Side-chain edits in a minibinder against a phosphoribosyltransferase domain-containing protein

The target is a phosphoribosyltransferase domain-containing protein with the sequence: MNSRFHNRTEAGQQLAEKLKSYKNQENGVVLALPRGGVPVAYEVAKKLNLPLDICLVRKLGVPNHRELAMGAIALGGVRILNTDVINWSNISPQMIEEVTRTEQQELHRREQVYRGDQPFPKIYNQTVILVDDGIATGSTIKAAIAIMKKQQAKKIIIAVPVAPPSVCQELRQEVDELVCLTMPEHMNSISLWYDDFSQTTDQEVCSLLFLAHEYSMTH

The starting binder is: SMERLFFYVKQLYKMAMADPNMSDEGKAKYRELPNTFLRQMENAGNPDSPEYQKDRAKAVRMVEEIAAQ

The two are predicted to dock like this:
């Protein structure tokens, strides 16, 4: 029986231990997939003494099966669609565009809440550690990877507490390194691998980003 | 950057004031956060630095902005 993480903070602390070789990484940055990835990434960034920022990506959920993703979007007009999921779920083109518009609105809202008019983090020639609280289908993280590649990151590392073995195998072929603490065959949902998986709030995200930037300014 | 810290202080203040479950004591703590940050910056800063003076002026403006609400 695979053990569950107590919460995202504990998972992030364990994840950070596996990433110790990146401590003080020159041109390194930790990018969190909001919202749930932020508490995990905060612990990683703190342990490694690296800057923390957010990666603004939204999952395009399958109607009536919200944990499934038919794709993802990111700023800059990036959209990734999973045609197998779309075909299997019989999702119409009109529904794809409706979900896309809804998620674009939330993406813009998150930008305003977490970043305002601040510039995007520098990605060019950086070692990017991309962090989430778990990976189910990989559609969201793949969109983030595509953005990092387009912005010419020097190195892309994926770090998550939990993901299925098949997704890990696929992602290892797309990035320079993948670190995953637990790889259950029958994952079902990310929440089953945490005792406390309560929703991470916008206030928590802003608090953690504040603490991370405050730390980097004094050190 | 200092502008980033100012941004998060303003966001945290705004969210605390909008939270119906936040106690008066909690709201007071967030109202004081800009002053606490300003004092820390003044203790660590070089008053002869134009960059420090620019950042301090922005912090003072933020404190005044919040106090006017």
């Amino acid at each position: 029986m695979n053990s569950r993480f107590h919460n995202r903070t504990e998972a992030g602390q364990q994840l950070a231990e596996k990433l110790k070789s990146y401590k003080n990484q020159e041109n390194g940055v930790v990018l969190a997939l909001p919202r749930g990835g932020v508490p995990v990434a905060y612990e990683v960034a703190k342990k490694l003494n690296l800057p923390l920022d957010i990666c603004l990506v939204r999952k395009l959920g399958v109607p009536n099966h919200r944990e499934l993703a038919m794709g993802a979007i990111a700023l800059g007009g990036v959209r990734i669609l999973n045609t197998d999921v779309i075909n299997w779920s019989n999702i119409s083109p009109q529904m794809i565009e409706e979900v896309t518009r809804t998620e674009q609105q939330e993406l813009h809202r998150r930008e305003q809440v977490y970043r305002g008019d601040q510039p995007f983090p520098k990605i060019y020639n950086q070692t990017v550690i991309l962090v989430d609280d778990g990976i189910a289908t990989g559609s969201t993280i793949k969109a983030a990877i595509a953005i990092m590649k387009k912005q010419q990151a020097k190195k892309i590392i994926i770090a998550v507490p939990v993901a299925p073995p098949s997704v890990c195998q696929e992602l290892r072929q797309e990035v320079d390194e993948l670190v995953c603490l637990t790889m259950p065959e029958h994952m079902n949902s990310i929440s089953l691998w945490y005792d406390d998986f309560s929703q991470t709030t916008d206030q928590e995200v802003c608090s953690l980003l504040f603490l991370a930037h405050e730390y980097s300014m004094t050190h | 950057s200092m502008e980033r810290l100012f941004f998060y202080v303003k966001q945290l203040y705004k969210m605390a004031m909008a939270d119906p479950n936040m106690s008066d004591e909690g709201k007071a703590k967030y109202r004081e956060l800009p002053n606490t940050f300003l004092r820390q910056m003044e203790n660590a800063g070089n008053p002869d630095s134009p960059e420090y003076q620019k950042d301090r002026a922005k912090a003072v403006r933020m404190v005044e902005e919040i106090a006017a609400q």

All structures and binding effects described here, however plausible, are computed predictions and have not been measured.

Trial 1. The edits are F to Y at position 7 and Y to F at position 8, in the binder's first helix. F7 lies against target V113 through G116, while Y8 hydrogen-bonds to the target's Y114 backbone and touches C206, L209 and F210. The predicted verdict on this variant is a greatly impaired binder. Y7 bonds to the target's Q112 backbone but leaves V113 and Y114, and F8 still packs but cannot form the hydrogen bond. Either loss may contribute.

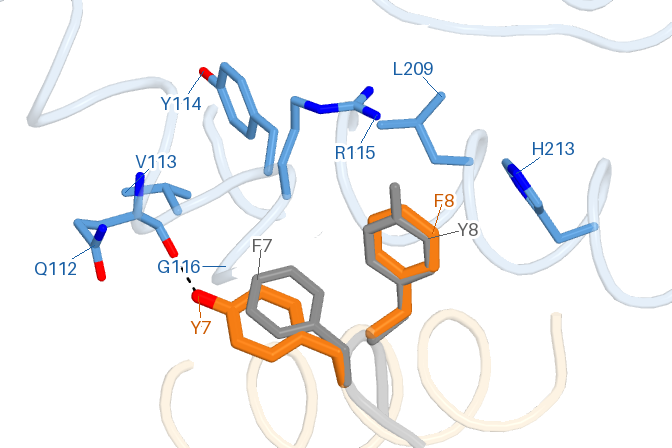
Edits F to Y at 7 and Y to F at 8 near target Q112, Y114 and L209, with old side chains gray, new ones orange and target residues blue. In every panel, a dashed line is a polar contact in that particular model; a bond that most other predictions lack is treated as absent in the text.

Trial 2. The starting design receives E to K at position 42, a second-helix site without lasting target contact. Should this edit be adopted, the target is expected to be held more weakly. K42 also stays off the target, so contacts do not explain the result.

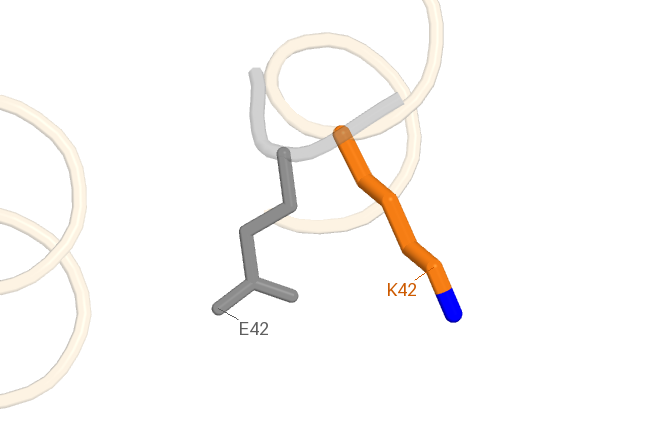
The edit E to K at 42, with no target residue near enough to draw.

Trial 3. F to Y at position 7 returns, with Q to M at position 11, where the first-helix glutamine hydrogen-bonds to the target's V113 backbone. Due to these edits, the modelled interaction is undermined. Y7 bonds to the backbone of target Q112 and V113 but packs less broadly, and M11 only grazes the target. The new bonds may not compensate for the lost packing and glutamine amide.

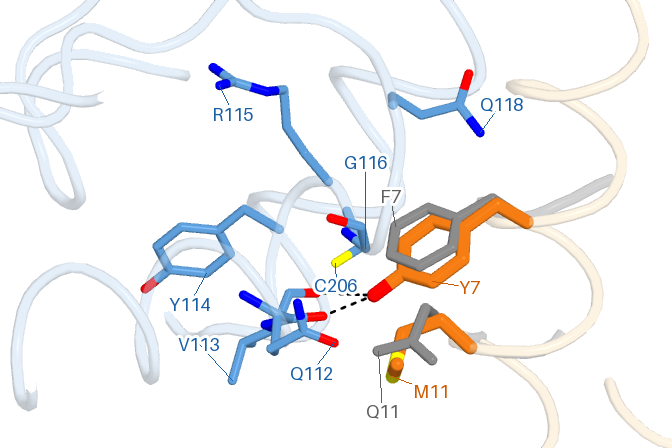
Edits F to Y at 7 and Q to M at 11 near target Q112, V113 and C206.

Trial 4. The edits are L to E at position 12 and D to F at position 19. In the first helix, L12 rests on target C206 and S207; D19, in a loop, has no regular target partner. The computed verdict is a severely impaired binder. No reliable bound arrangement emerges, possibly because a carboxylate is costly to bury in place of leucine.

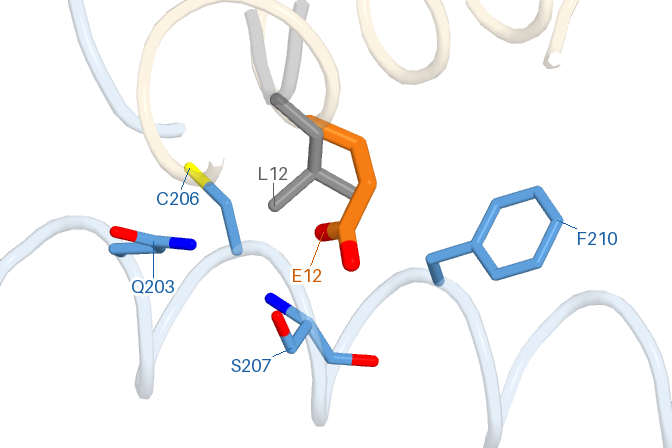
The edit L to E at 12, overlaid on the earlier pose beside target C206 and S207.

Trial 5. M to N at position 2, a first-helix contact with target M217, accompanies Y to V at position 8. With these edits, the target is predicted to be held far more weakly. The binder's placement becomes uncertain. Valine is probably too short to fill the tyrosine's site and cannot replace its hydrogen bond, although removing the methionine may also matter.

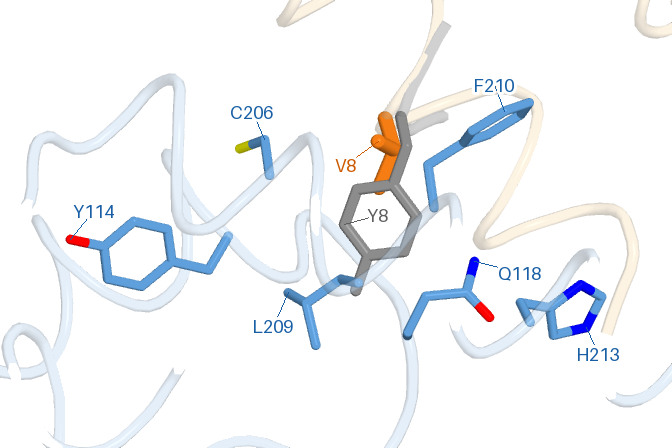
The edit Y to V at 8 near target Y114, L209 and F210.

Trial 6. Y to W at position 8 is paired with E to Q at position 51, a third-helix site off the interface. Due to this pair, the predicted interaction is undermined. W8 keeps the bond to target Y114 and adds H213; binder L12 gains target Q203, while binder M2 loses target M217. The indole appears to fit, so the cost may lie in that lost contact or in Q51.

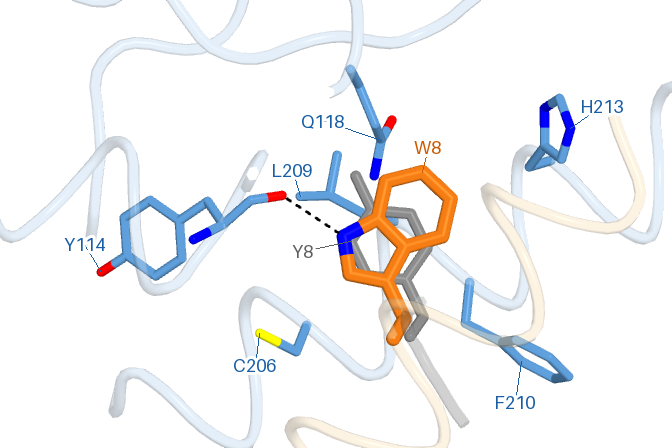
The edit Y to W at 8 near target Y114, F210 and H213.

Trial 7. The first helix receives L to R at position 5 and V to A at position 9. Both old residues touch target F210, and L5 also meets target H213, E214 and M217. The predicted verdict is a much poorer binder. R5 forms a salt bridge with target E214, but A9 falls short of F210. The charge pair seemingly cannot replace hydrophobic cover around that ring.

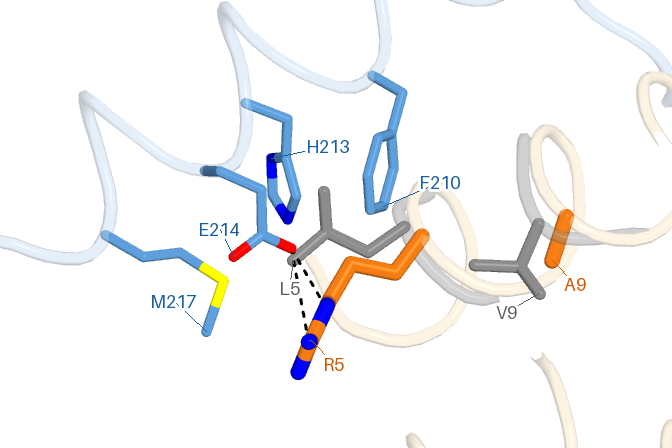
Edits L to R at 5 and V to A at 9 near target F210 and E214.

Trial 8. Y to W at position 8 is now combined with P to I at position 34, a second-helix site that does not engage the target. Should both be adopted, the target is expected to be held more tightly, and this variant replaces the starting design as the running best. W8 again bonds to target Y114 and reaches H213. Binder L12 and Y30 gain packing against target Q203, Y30 losing its hydrogen bond there, and binder Q40 meets target E214. I34 makes no lasting contact, but removing proline may steady the helix. Given trial 6, tryptophan alone cannot be credited.

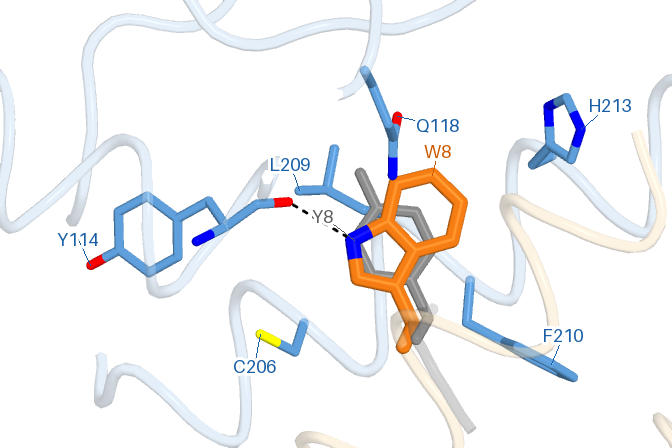
The edit Y to W at 8 among target Y114, C206, L209 and H213.

Trial 9. E to K at position 42, still off the interface, is tried on the design carrying W8 and I34. Due to this edit, the modelled interaction is reinforced, and K42 joins the running best. The lysine finds no target partner, although binder Y30 regains its hydrogen bond to target Q203. The contrast with trial 2 suggests an indirect effect that depends on the surrounding sequence.

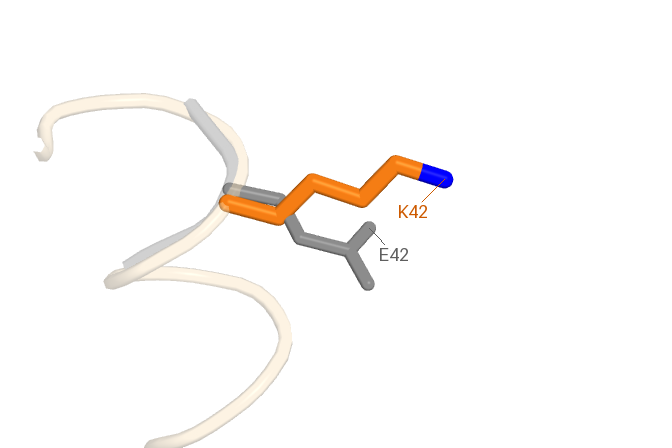
The edit E to K at 42, with no target residue within drawing range.

Trial 10. The edits are R to S at position 4 and L to T at position 12. From the first helix, R4 forms a salt bridge with target D53, hydrogen-bonds to Q118 and touches H213; binder L12 contacts target Q203 and C206. The computed verdict is a greatly impaired binder, with no dependable placement. Small polar residues plausibly sacrifice both the arginine's reach and the leucine's packing.

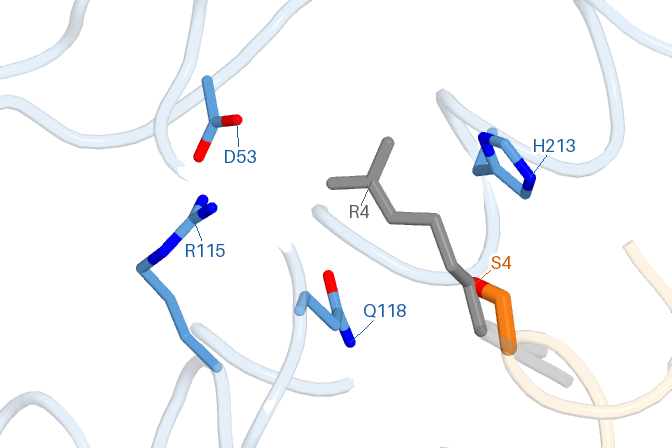
The edit R to S at 4, overlaid on the earlier pose beside target D53, R115 and Q118.

Trial 11. R to F at position 4 and L to T at position 5 replace the partners of target D53 and of the patch around F210. With these edits, the target is predicted to be held much more weakly. F4 rests on target Q118 and P119, and T5 keeps only target F210 and H213. Binder M2, L12 and Y30 also lose contacts. Any relief of repulsion from target R115 is apparently outweighed by the lost salt bridge and packing.

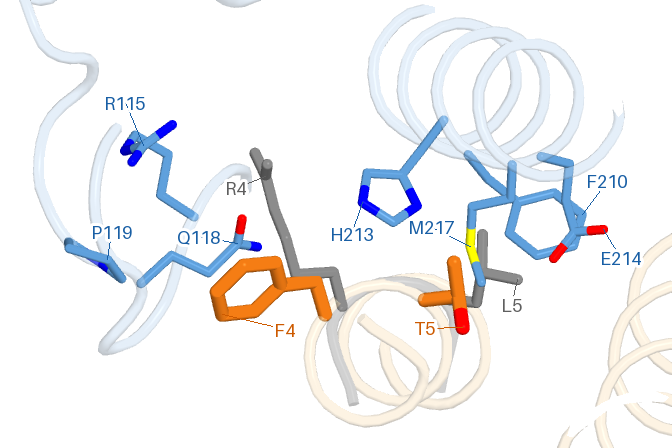
Edits R to F at 4 and L to T at 5 near target Q118, P119 and F210.

Trial 12. Q to L at position 11 replaces the amide bonded to target V113, and M to Q at position 15 changes a first-helix residue lying against target D202 and Q203. Due to these edits, the predicted interaction is severely undermined. The complex cannot be modelled with confidence. Leucine's inability to make the hydrogen bond is one possible cause, inseparable here from the added polarity at 15.

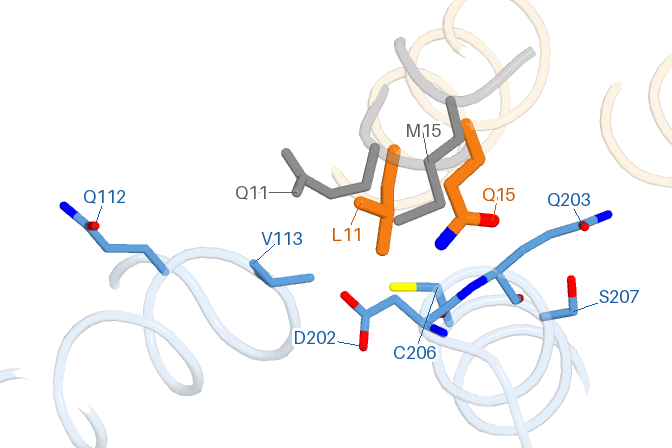
Edits Q to L at 11 and M to Q at 15, overlaid on the earlier pose beside target V113, D202 and Q203.

Trial 13. The sole edit is F to N at position 7, whose ring covers target V113 through G116. The predicted verdict is a far weaker binder. No settled binding geometry is found, which suggests that this stretch needs a broad nonpolar face that a small amide cannot offer.

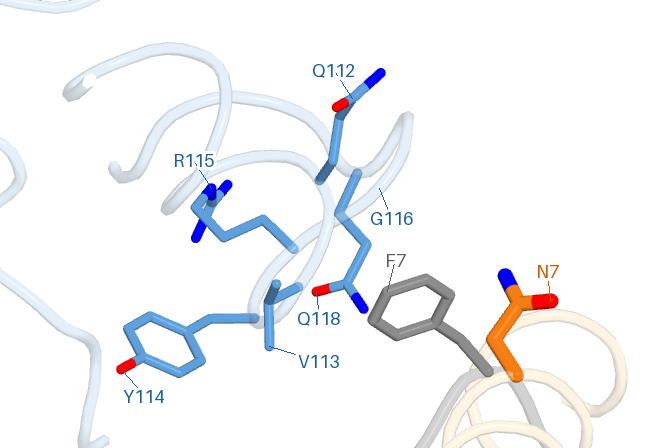
The edit F to N at 7, overlaid on the earlier pose beside target V113 through G116.

Trial 14. W to T at position 8 replaces the indole that bonds to target Y114 and contacts C206, L209, F210 and H213. Should it be adopted, the target is expected to be held far more weakly. The bound position is unresolved, as with valine in trial 5. This isolated edit supports the inference that a short, branched side chain cannot span the site.

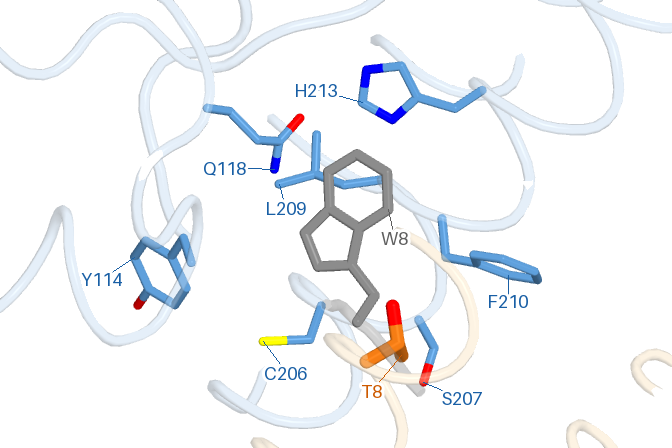
The edit W to T at 8 near target Y114, L209 and F210.

Trial 15. The edit is M to F at position 15, which touches target D202 and Q203. The modelled interaction is essentially undisturbed, and the running best retains methionine. F15 adds target C206, while binder L12 and Y30 stop packing against target Q203, so gains and losses may cancel.

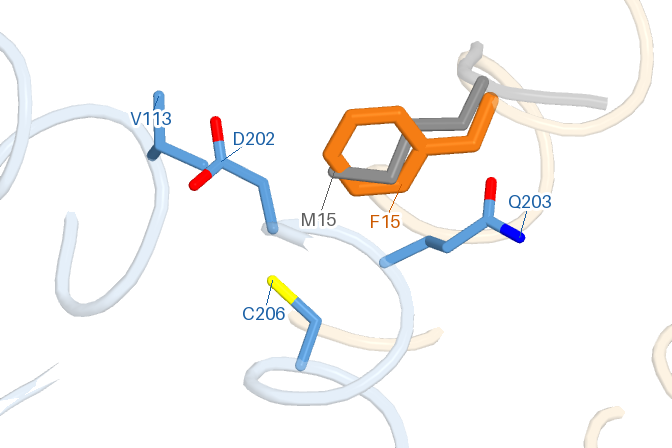
The edit M to F at 15 near target D202, Q203 and C206.

Trial 16. N to D at position 35, in the second helix, accompanies A to V at position 59, in the third. Neither old residue consistently touches the target. The computed verdict is an improved binder, and both edits enter the running best. V59 reaches target F210, while D35 stays off the interface. Binder R56 forms a salt bridge with target E214, binder V60 packs against that glutamate, and binder M15 meets target C206. Binder Y30 and L33 give up some packing. The larger valine may help seat the third helix, though its effect is not isolated.

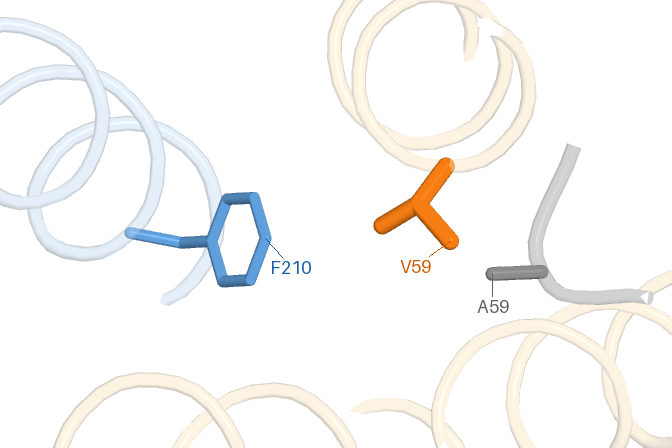
The edit A to V at 59 beside target F210, with the old binder overlaid on the new pose.

Trial 17. The edits are L to I at position 5, on the target's F210 patch, and I to Q at position 66, a third-helix contact with target Q203. With both, the target is predicted to be held more weakly. I5 keeps the leucine's partners, and Q66 and binder R56 gain backbone-mediated hydrogen bonds with target Q203 and E214, respectively. However, binder Q11 loses packing against target V113, as does binder F37 against target F210. Close fit may matter more here than added hydrogen bonds.

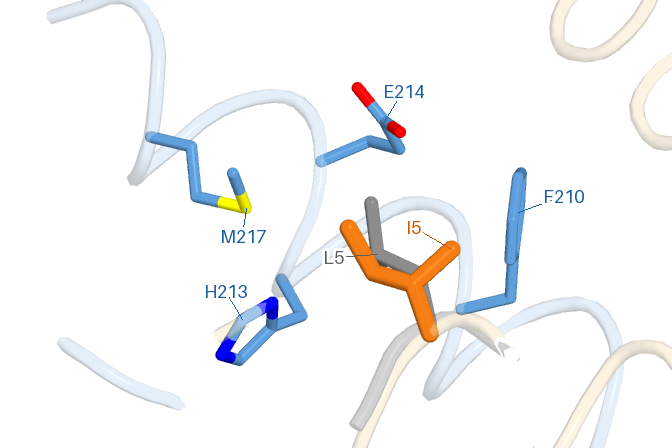
The edit L to I at 5 near target F210, H213, E214 and M217.

Trial 18. L to H at position 12 and M to V at position 15 alter residues that both touch target Q203 and C206. Due to these edits, the predicted interaction is greatly undermined, and neither is kept. No trustworthy docking results. A polar ring beside a shortened neighbour probably fits this surface poorly.

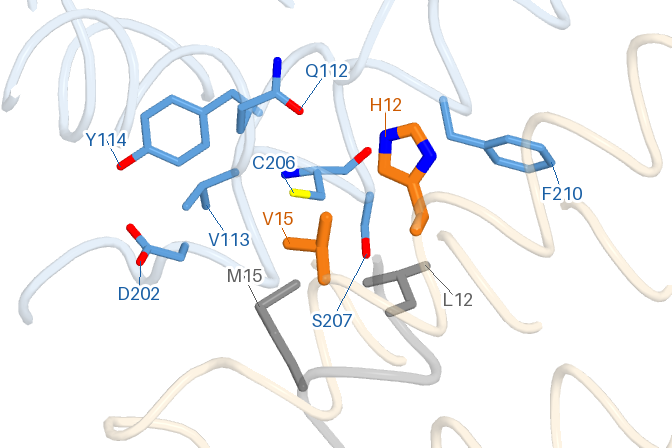
Edits L to H at 12 and M to V at 15 near target D202, C206 and S207.

The best design overall carries W8, I34, D35, K42 and V59, and is predicted to bind far better than the starting design, with a confidently modelled interface. Its sequence is: SMERLFFWVKQLYKMAMADPNMSDEGKAKYRELIDTFLRQMKNAGNPDSPEYQKDRAKVVRMVEEIAAQ

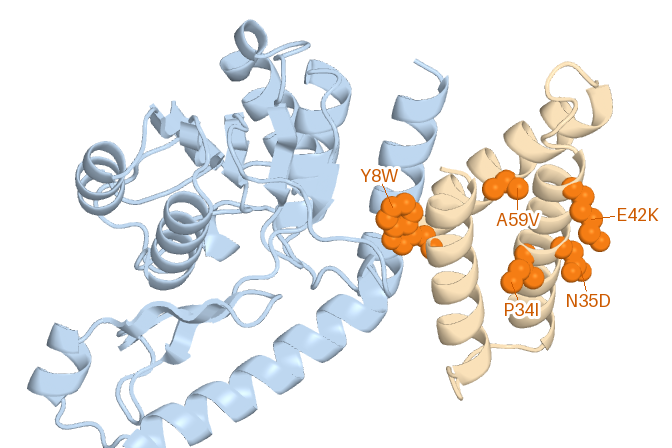
The whole final complex, with the target pale blue, the binder pale orange and side chains that differ from the start as orange spheres.

Against this target, the predictions favor an interface carried by the binder's first helix. The clearest preferences are phenylalanine at 7, covering target V113 through G116, and a large aromatic hydrogen-bond donor at 8, tryptophan or tyrosine, linking the target's Y114 backbone to the helix bearing F210. Paired edits suggest, less directly, arginine at 4 for target D53 and Q118, glutamine at 11 for the target's V113 backbone, and leucines at 5 and 12 with valine at 9 for nonpolar packing. Position 15 accepts methionine or phenylalanine.

The favored design also engages its third helix, with V59 on target F210 and R56 paired with target E214. The predictions disfavor small side chains at 7 or 8, and variants that trade nonpolar contacts for polar or charged ones, even when a new hydrogen bond or salt bridge appears. Edits away from the interface need judging in each sequence, since lysine at 42 lowers predicted binding in one and raises it in another.